A lone tryptophan marks one end of a mostly helical site on the target, a DUF732 domain-containing protein from Mycobacteroides. Variants of a 92-residue minibinder were compared against this site. All structures were computed, and every gain or loss in binding reflects a prediction model's assessment of the interface rather than a measurement.

Target sequence: MGLVTAGVLAVGVACAPPANADPIAEDFVATNGWRICVDLDALPNFNGIKAIQVALAQRGYNQEQRGEIILLSVTDQCQRHIPLLKAYVDSKAPQRQGRAA

Starting binder: DSEEELEELLEYQEKVLEEYAKKFGLSSEVVEEAGKKPDAKGAEESMKKLRKGAKGKEKPSDADLAAIWALANMAVALRQLLKEVREAKAKQ

Structure prediction before any mutation:
């Protein structure tokens, strides 16, 4: 129900990321995850992440799929970029108010 | 995303790519062809062609060649997206 305003029919699915997200994203990571790593080696900064997201959007992946593809590719194949991904995610989470656990 | 953000990102990527091409003496034709071959086999073929076409004083490493190929691919994707955004706006 959270995507009712997304402009699609918003069919009430089982709220799991269904087969569309899992098999397509997993296939891309298995086949093309190395390319995500090469892209980040070429532009190891936030602009590199933005460019990868644009390229994935051109392939028709939605925002959740793009995030999954980038995260899995980096954690599986180029862990050297994990700090960059963490910094990027943190820059997009202004609700974090410095809480310590 | 907004047309202005895409233009800024494309301009940045093209600037980085042009600096690579100038450094290694690569023609725009060779670089553009590399941008059209996004798969692993195309990457290997493109890197070989980029190495052969590098006429500058400095020789590119394998890492340099992979970066040029990746940047060329990203620029192609951004140009296509920007074109689609502009066409959608013009249709309005």
């Amino acid at each position: 129900m959270g995507l009712v305003t997304a402009g699609v029919l918003a069919v009430g699915v089982a709220c799991a990321p269904p087969a569309n997200a899992d098999p397509i994203a997993e296939d891309f990571v298995a086949t093309n995850g190395w390319r995500i790593c090469v892209d980040l080696d070429a532009l190891p900064n936030f602009n590199g992440i933005k460019a990868i997201q644009v390229a994935l959007a051109q392939r028709g992946y939605n925002q959740e799929q793009r995030g999954e593809i980038i995260l899995l590719s980096v954690t599986d194949q180029c862990q050297r970029h994990i700090p960059l991904l963490k910094a990027y995610v943190d820059s997009k989470a202004p609700q974090r108010q410095g809480r310590a656990a | 995303d907004s047309e202005e953000e895409l233009e800024e990102l494309l301009e940045y990527q093209e600037k980085v790519l042009e600096e690579y091409a100038k450094k290694f003496g690569l023609s725009s034709e060779v670089v553009e062809e590399a941008g059209k071959k996004p798969d692993a086999k195309g990457a290997e073929e493109s890197m070989k062609k980029l190495r052969k076409g590098a006429k500058g004083k400095e020789k590119p490493s394998d890492a340099d060649l992979a970066a040029i190929w990746a940047l060329a691919n990203m620029a192609v994707a951004l140009r296509q997206l920007l074109k689609e955004v502009r066409e959608a706006k013009a249709k309005q």

The binder's helix 4 ran across the site, from target W34 and R35, past L43, to V54 and Q58. Helix 1 lay against target L43, N47, K50 and A51, while helix 3 reached W34. Each design was made from the running best, initially the starting binder.

## Design 1: L71S

Binder L71, on helix 4, rested against target L43. Changing it to serine was predicted to be deleterious, and no reliable bound arrangement emerged. A small polar side chain probably could not replace the nonpolar contact between two leucines.

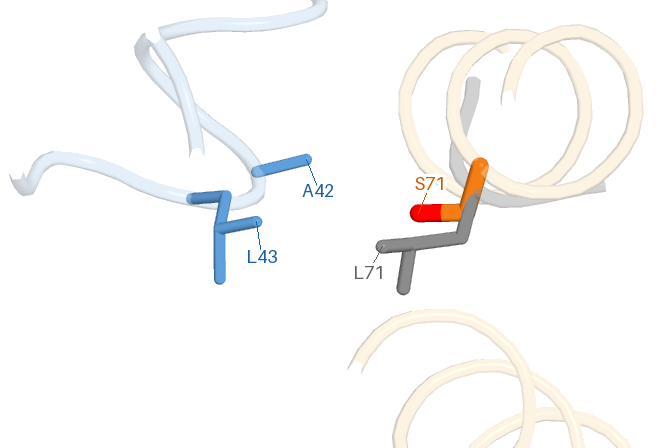
L71S beside target A42 and L43, with the old side chain gray, the new one orange and target residues blue. In every panel, a dashed line is a polar contact in that particular model; some don't hold up in repeat predictions, and the text doesn't count them.

## Design 2: L9F+Q80E+L81A

On helix 1, binder L9 touched target N47, K50 and A51. On helix 4, Q80 met target Q58, and L81 met both V54 and Q58. The combination was predicted to be deleterious. The binder's placement became uncertain, and the effects of a larger ring, a new charge and a shorter side chain could not be separated.

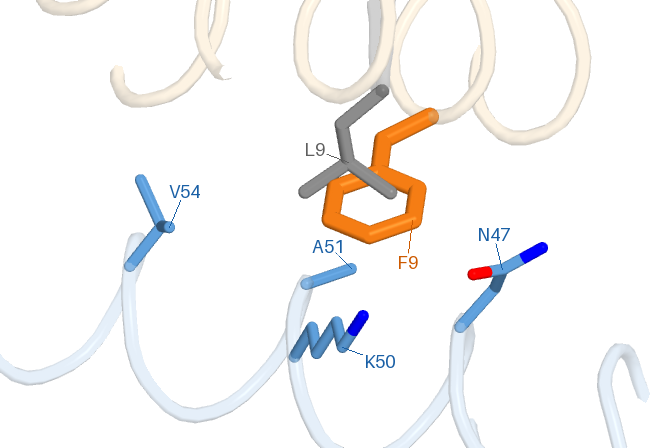
L9F with target N47, K50, A51 and V54.

## Design 3: L71F+E84D

Phenylalanine replaced binder L71 against target L43, while binder E84, which only grazed target Q58, was shortened to aspartate. The prediction was deleterious, with no dependable model of the complex. A rigid ring may have fitted poorly where leucine had been, though the aspartate could also have contributed.

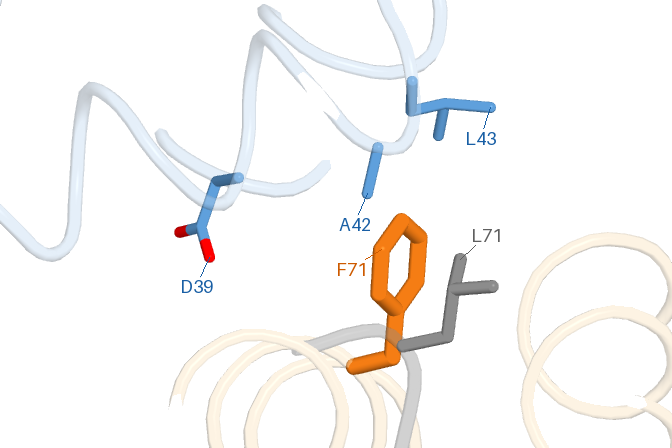
L71F near target D39, A42 and L43.

## Design 4: L9A+D39M+N73W

These changes affected binder L9, which lay on target N47, K50 and A51; binder D39, a loop residue brushing target W34; and binder N73, hydrogen-bonded to target R35. Together they were predicted to be deleterious. The new contacts could not be trusted, but lost leucine packing and a bulky ring in place of a compact polar group were both plausible costs.

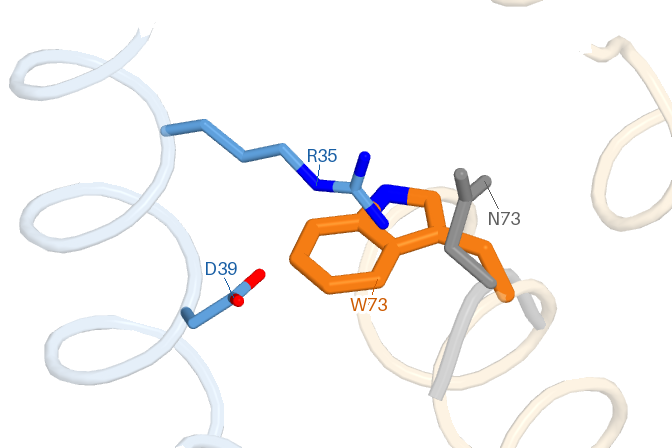
N73W, overlaid on the running best's pose, with target R35 and D39.

## Design 5: P38Y+A70H+A77H

Three compact binder residues gave way to aromatic ones. Loop residue P38 had made a backbone hydrogen bond to target R35, A70 had touched target D39, and A77 had met target A55 while its backbone bonded to Q58. The predicted effect was deleterious, and the binder found no convincing placement. Larger side chains may have held helix 4 away from the target.

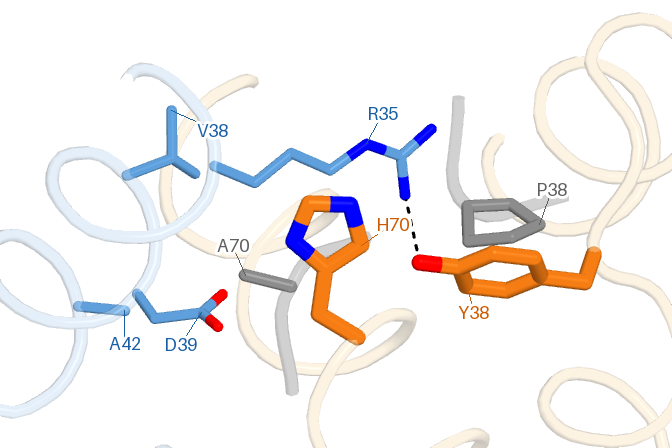
A70H and P38Y among target R35, V38, D39 and A42.

## Design 6: W69L+M74V+E84S

All three changes shrank helix 4 side chains. Binder W69 had covered target W34, R35 and V38, M74 had reached target D39, L43 and A51, and E84 had skimmed target Q58. This set was predicted to be deleterious, leaving the interface poorly defined. Leucine and valine probably lacked the reach of the residues they replaced, although neither was tested alone.

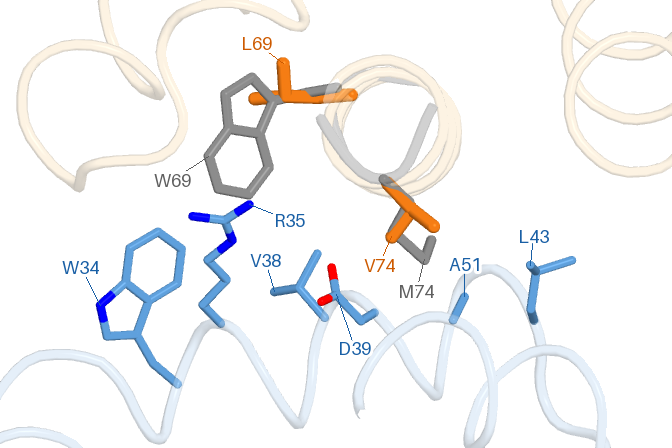
M74V and W69L, overlaid on the running best's pose, with target W34, R35, V38, D39, L43 and A51.

## Design 7: L71Y+M74K

Binder L71 and M74 shared target L43, with M74 also touching target D39 and A51. Tyrosine and lysine in their places were predicted to be deleterious. No trustworthy complex resulted. Lysine could in principle pair with the target's aspartate, but putting a charge and a polar ring against a nonpolar patch may have cost more.

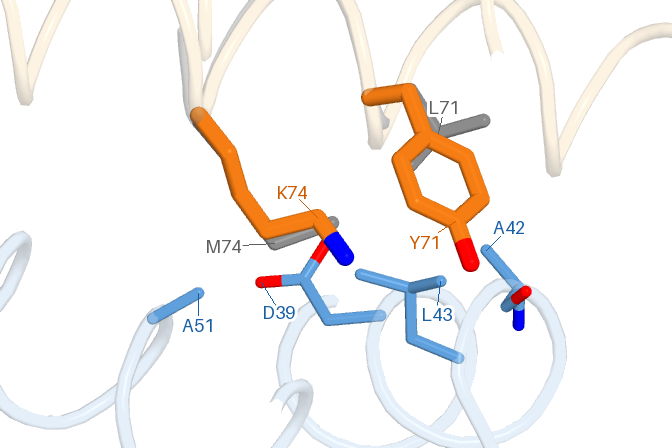
M74K and L71Y, overlaid on the running best's pose, with target D39, A42, L43 and A51.

## Design 8: L71H

Histidine alone replaced the binder leucine facing target L43. The change was predicted to be deleterious, and the binding geometry was unresolved. Since histidine is much closer to leucine in size than serine is, the result suggested that nonpolar character or shape mattered here as well as volume.

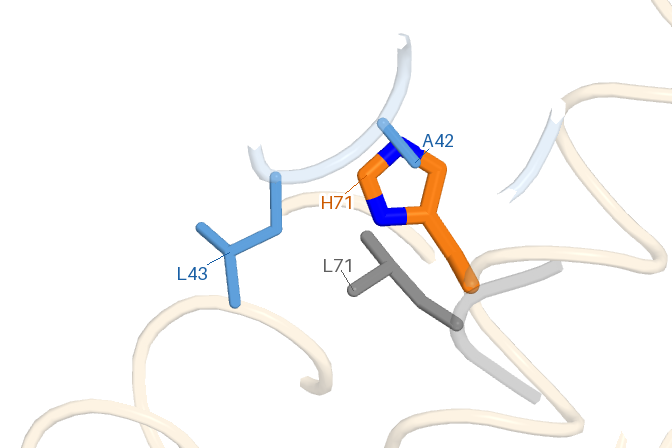
L71H next to target A42 and L43.

## Design 9: L81A

Binder L81, lying against target V54 and Q58, was trimmed to alanine. This was predicted to be strongly beneficial, and the design became the running best.

The alanine made only glancing contact with those residues, but binder L78 now reached target A51 and binder E84 hydrogen-bonded to target Q58. The leucine had probably kept helix 4 from settling, so a residue in contact was not necessarily helping. The same change had appeared in design 2, where its companions apparently masked the benefit.

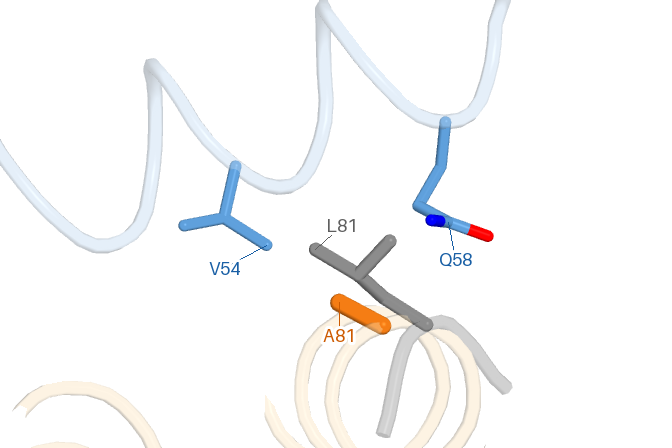
L81A facing target V54 and Q58.

## Design 10: Y12F+L71I

In the running best, binder Y12 on helix 1 leaned on target L43 and N47 and hydrogen-bonded to N45, while binder L71 touched target A42 and L43. The two conservative changes were predicted to be deleterious.

Both new side chains kept the packing, and binder Q13 gained contact with target L43, but the bond to N45 disappeared. Loss of the tyrosine hydroxyl was the likeliest cause, though it was not isolated.

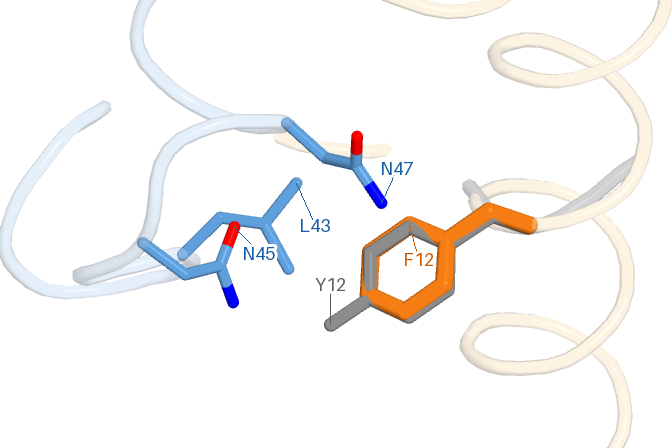
Y12F with target L43, N45 and N47.

## Design 11: D1M+A43M

Methionine replaced both binder D1, which had no stable target contact, and binder A43 on helix 3, which scarcely reached target W34. Predicted to be beneficial, the pair joined L81A in the running best.

Binder M1 lay on target K50 and V54, and binder M43 on target W34 and V38, although binder E84 lost its bond to Q58. The flexible side chains probably buried more nonpolar surface at both ends of the site; either could have supplied the gain.

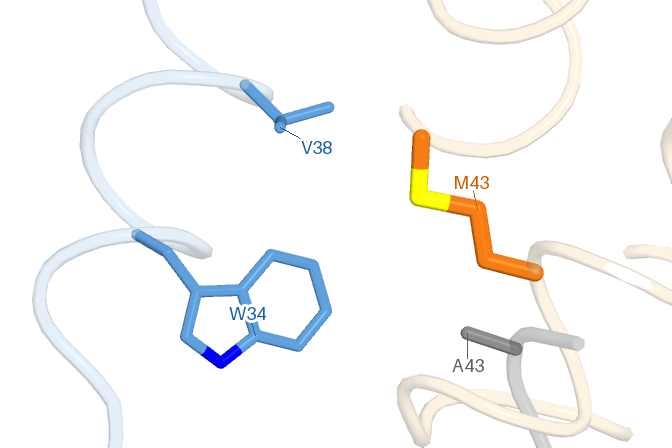
A43M beside target W34 and V38.

## Design 12: V16W+N73D

Binder V16 on helix 1 touched target L43, and binder N73 lay along target R35. Enlarging the first and charging the second was predicted to be strongly deleterious.

The tryptophan still met L43, the aspartate formed a salt bridge with R35, and binder L71 gained target A42, but binder M43 lost target V38. Crowding near L43 or the cost of stripping water from a charge may have outweighed the attractive-looking ion pair.

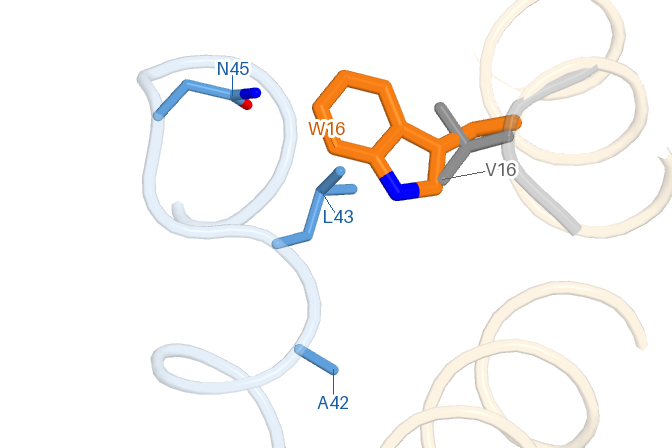
V16W near target A42, L43 and N45.

## Design 13: M43F

Binder M43 spanned target W34 and V38. Phenylalanine there was predicted to be neutral, so methionine stayed.

The ring kept W34 but not V38. Elsewhere, binder A40 lost W34, binder A70 gained target D39, and binder E84 bonded to target Q58 again. These shifts may have cancelled out, suggesting room for more than one large nonpolar side chain type.

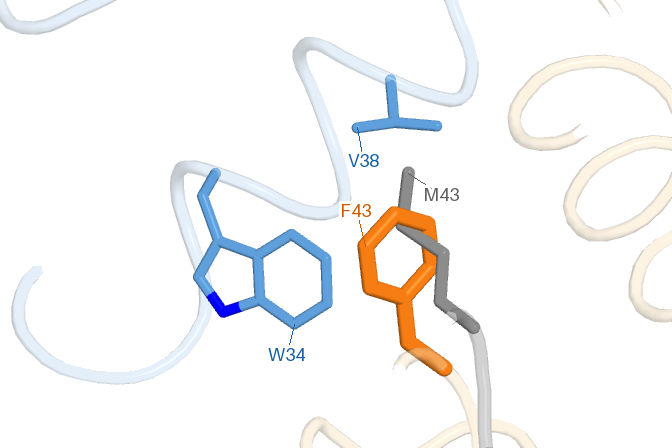
M43F with target W34 and V38.

## Design 14: Y12H+D39L+Q80I

Binder Y12 touched target L43 and N47 and bonded to N45, binder D39 brushed target W34, and binder Q80 rested on target Q58. The predicted outcome of changing all three was strongly deleterious.

Histidine hydrogen-bonded to N47 but gave up L43 and N45, leucine found no lasting partner, and isoleucine stayed on Q58. Binder L6 and M43 lost target V54 and V38, respectively, while L71 gained target A42 and N73 a bond to target R35. As in design 10, losing the tyrosine was a plausible but unproven cause.

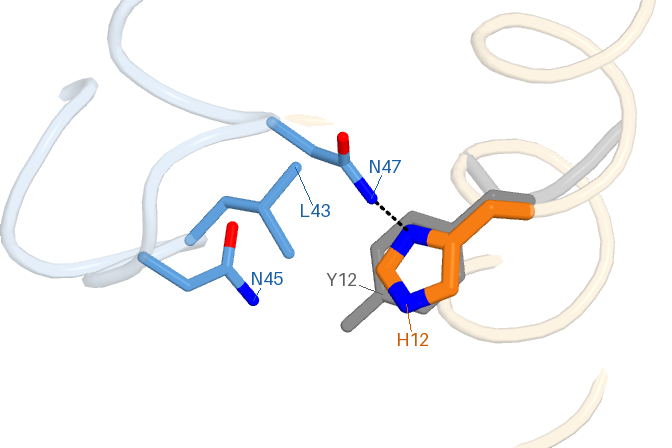
Y12H beside target L43, N45 and N47.

## Design 15: A70W+L78I+A81L

Along helix 4, binder A70 sat against target V38, L78 against target A51 and V54, and A81 just within reach of target V54 and Q58. These changes were predicted to be strongly deleterious, and no credible bound structure remained. Restoring leucine at 81 reversed the change from design 9, and tryptophan at 70 may have added another obstruction.

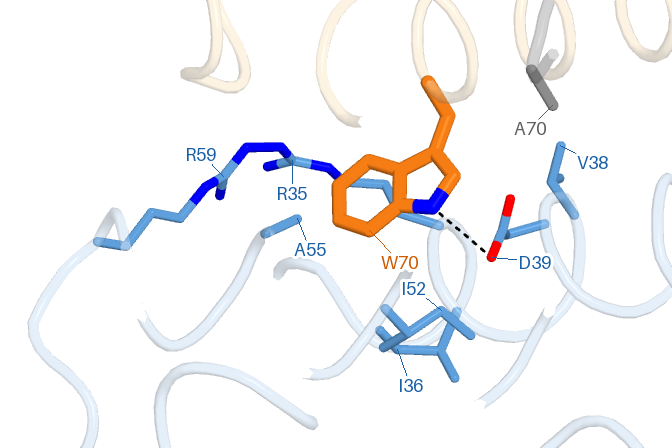
A70W among target residues including R35, V38, D39 and A55.

## Design 16: G42S

Binder G42, on helix 3, had no consistent contact with the target. Serine was predicted to be deleterious.

It made no steady contact either. Binder W69 lost target V38, L71 gained target A42, N73 traded packing on target R35 for a hydrogen bond, and E84 bonded to target Q58. These mixed shifts did not explain the result.

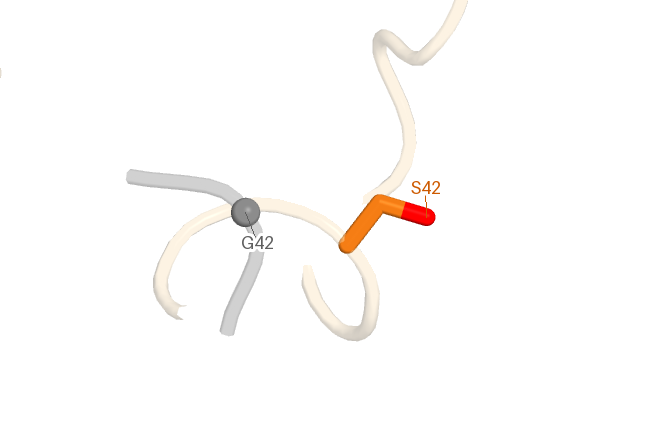
G42S, with no target residue close enough to be drawn.

## Design 17: A21K+L71I+L78A

Binder A21 on helix 1 had no regular target partner, L71 touched target L43, and L78 lay on target A51 and V54. The combination was predicted to be beneficial, and all three changes were carried forward.

Isoleucine contacted both target A42 and L43, alanine only grazed V54, and lysine stayed off the target. Binder E84 regained its bond to Q58, while M1 left K50 and V54. Trimming position 78 may have eased the fit of helix 4, but no single change could be credited, and L71I had also been part of the unfavorable design 10.

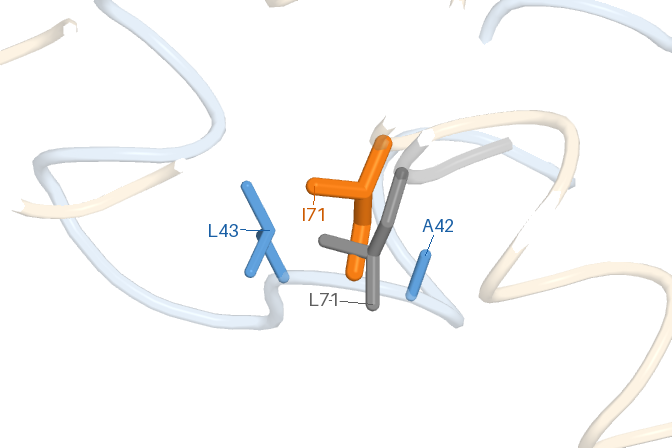
L71I against target A42 and L43.

## Design 18: I71M

Binder I71, in contact with target A42 and L43, became methionine. A deleterious effect was predicted, and isoleucine was retained.

Methionine kept only L43. Binder V16 and M74 both lost that same target leucine, and binder L9 lost target K50. The longer, unbranched chain probably disturbed the cluster around L43.

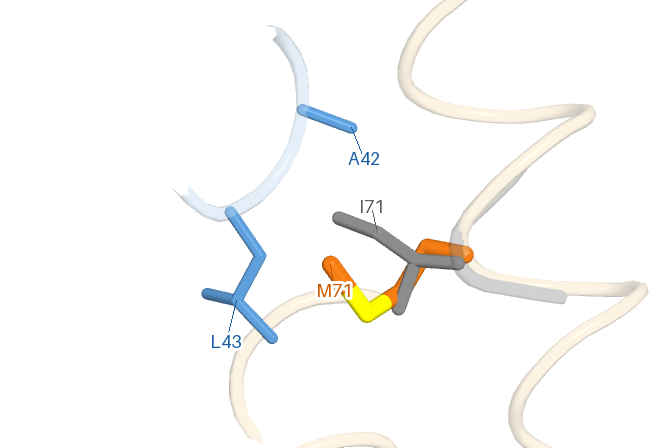
I71M with target A42 and L43.

## What the predictions favored

The best design overall was design 17, carrying D1M+A21K+A43M+L71I+L78A+L81A. It was predicted to bind far better than the starting binder, with a confidently modelled interface.

Final binder: MSEEELEELLEYQEKVLEEYKKKFGLSSEVVEEAGKKPDAKGMEESMKKLRKGAKGKEKPSDADLAAIWAIANMAVAARQALKEVREAKAKQ

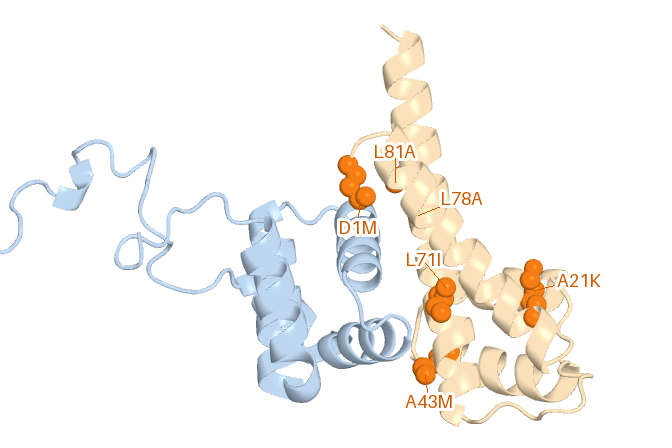
The final complex, with the target pale blue, the binder pale orange and side chains that differ from the start as orange spheres.

Around target L43, the predictions favored a largely nonpolar cluster of binder Y12, V16, I71 and M74, flanked by L9 on target N47, K50 and A51. Position 71 did best with a branched aliphatic side chain, leucine or isoleucine. Position 12 did best with tyrosine, which both packed and hydrogen-bonded to target N45.

At target W34, R35 and V38, the favored designs kept binder W69 and a neutral N73, and added methionine or phenylalanine at binder position 43. Toward target V54, A55 and Q58, they presented alanines at 77, 78 and 81, with E84 available to bond to Q58. Alanine at 81 was the only change isolated as a predicted gain.

The predictions argued against serine, histidine or methionine at binder position 71, and serine at 42. With less certainty, because the changes came in groups, they also disfavored aromatic bulk at 16, 70, 71 or 77, new charges at 73 or 74, and replacing L9, Y12 or W69.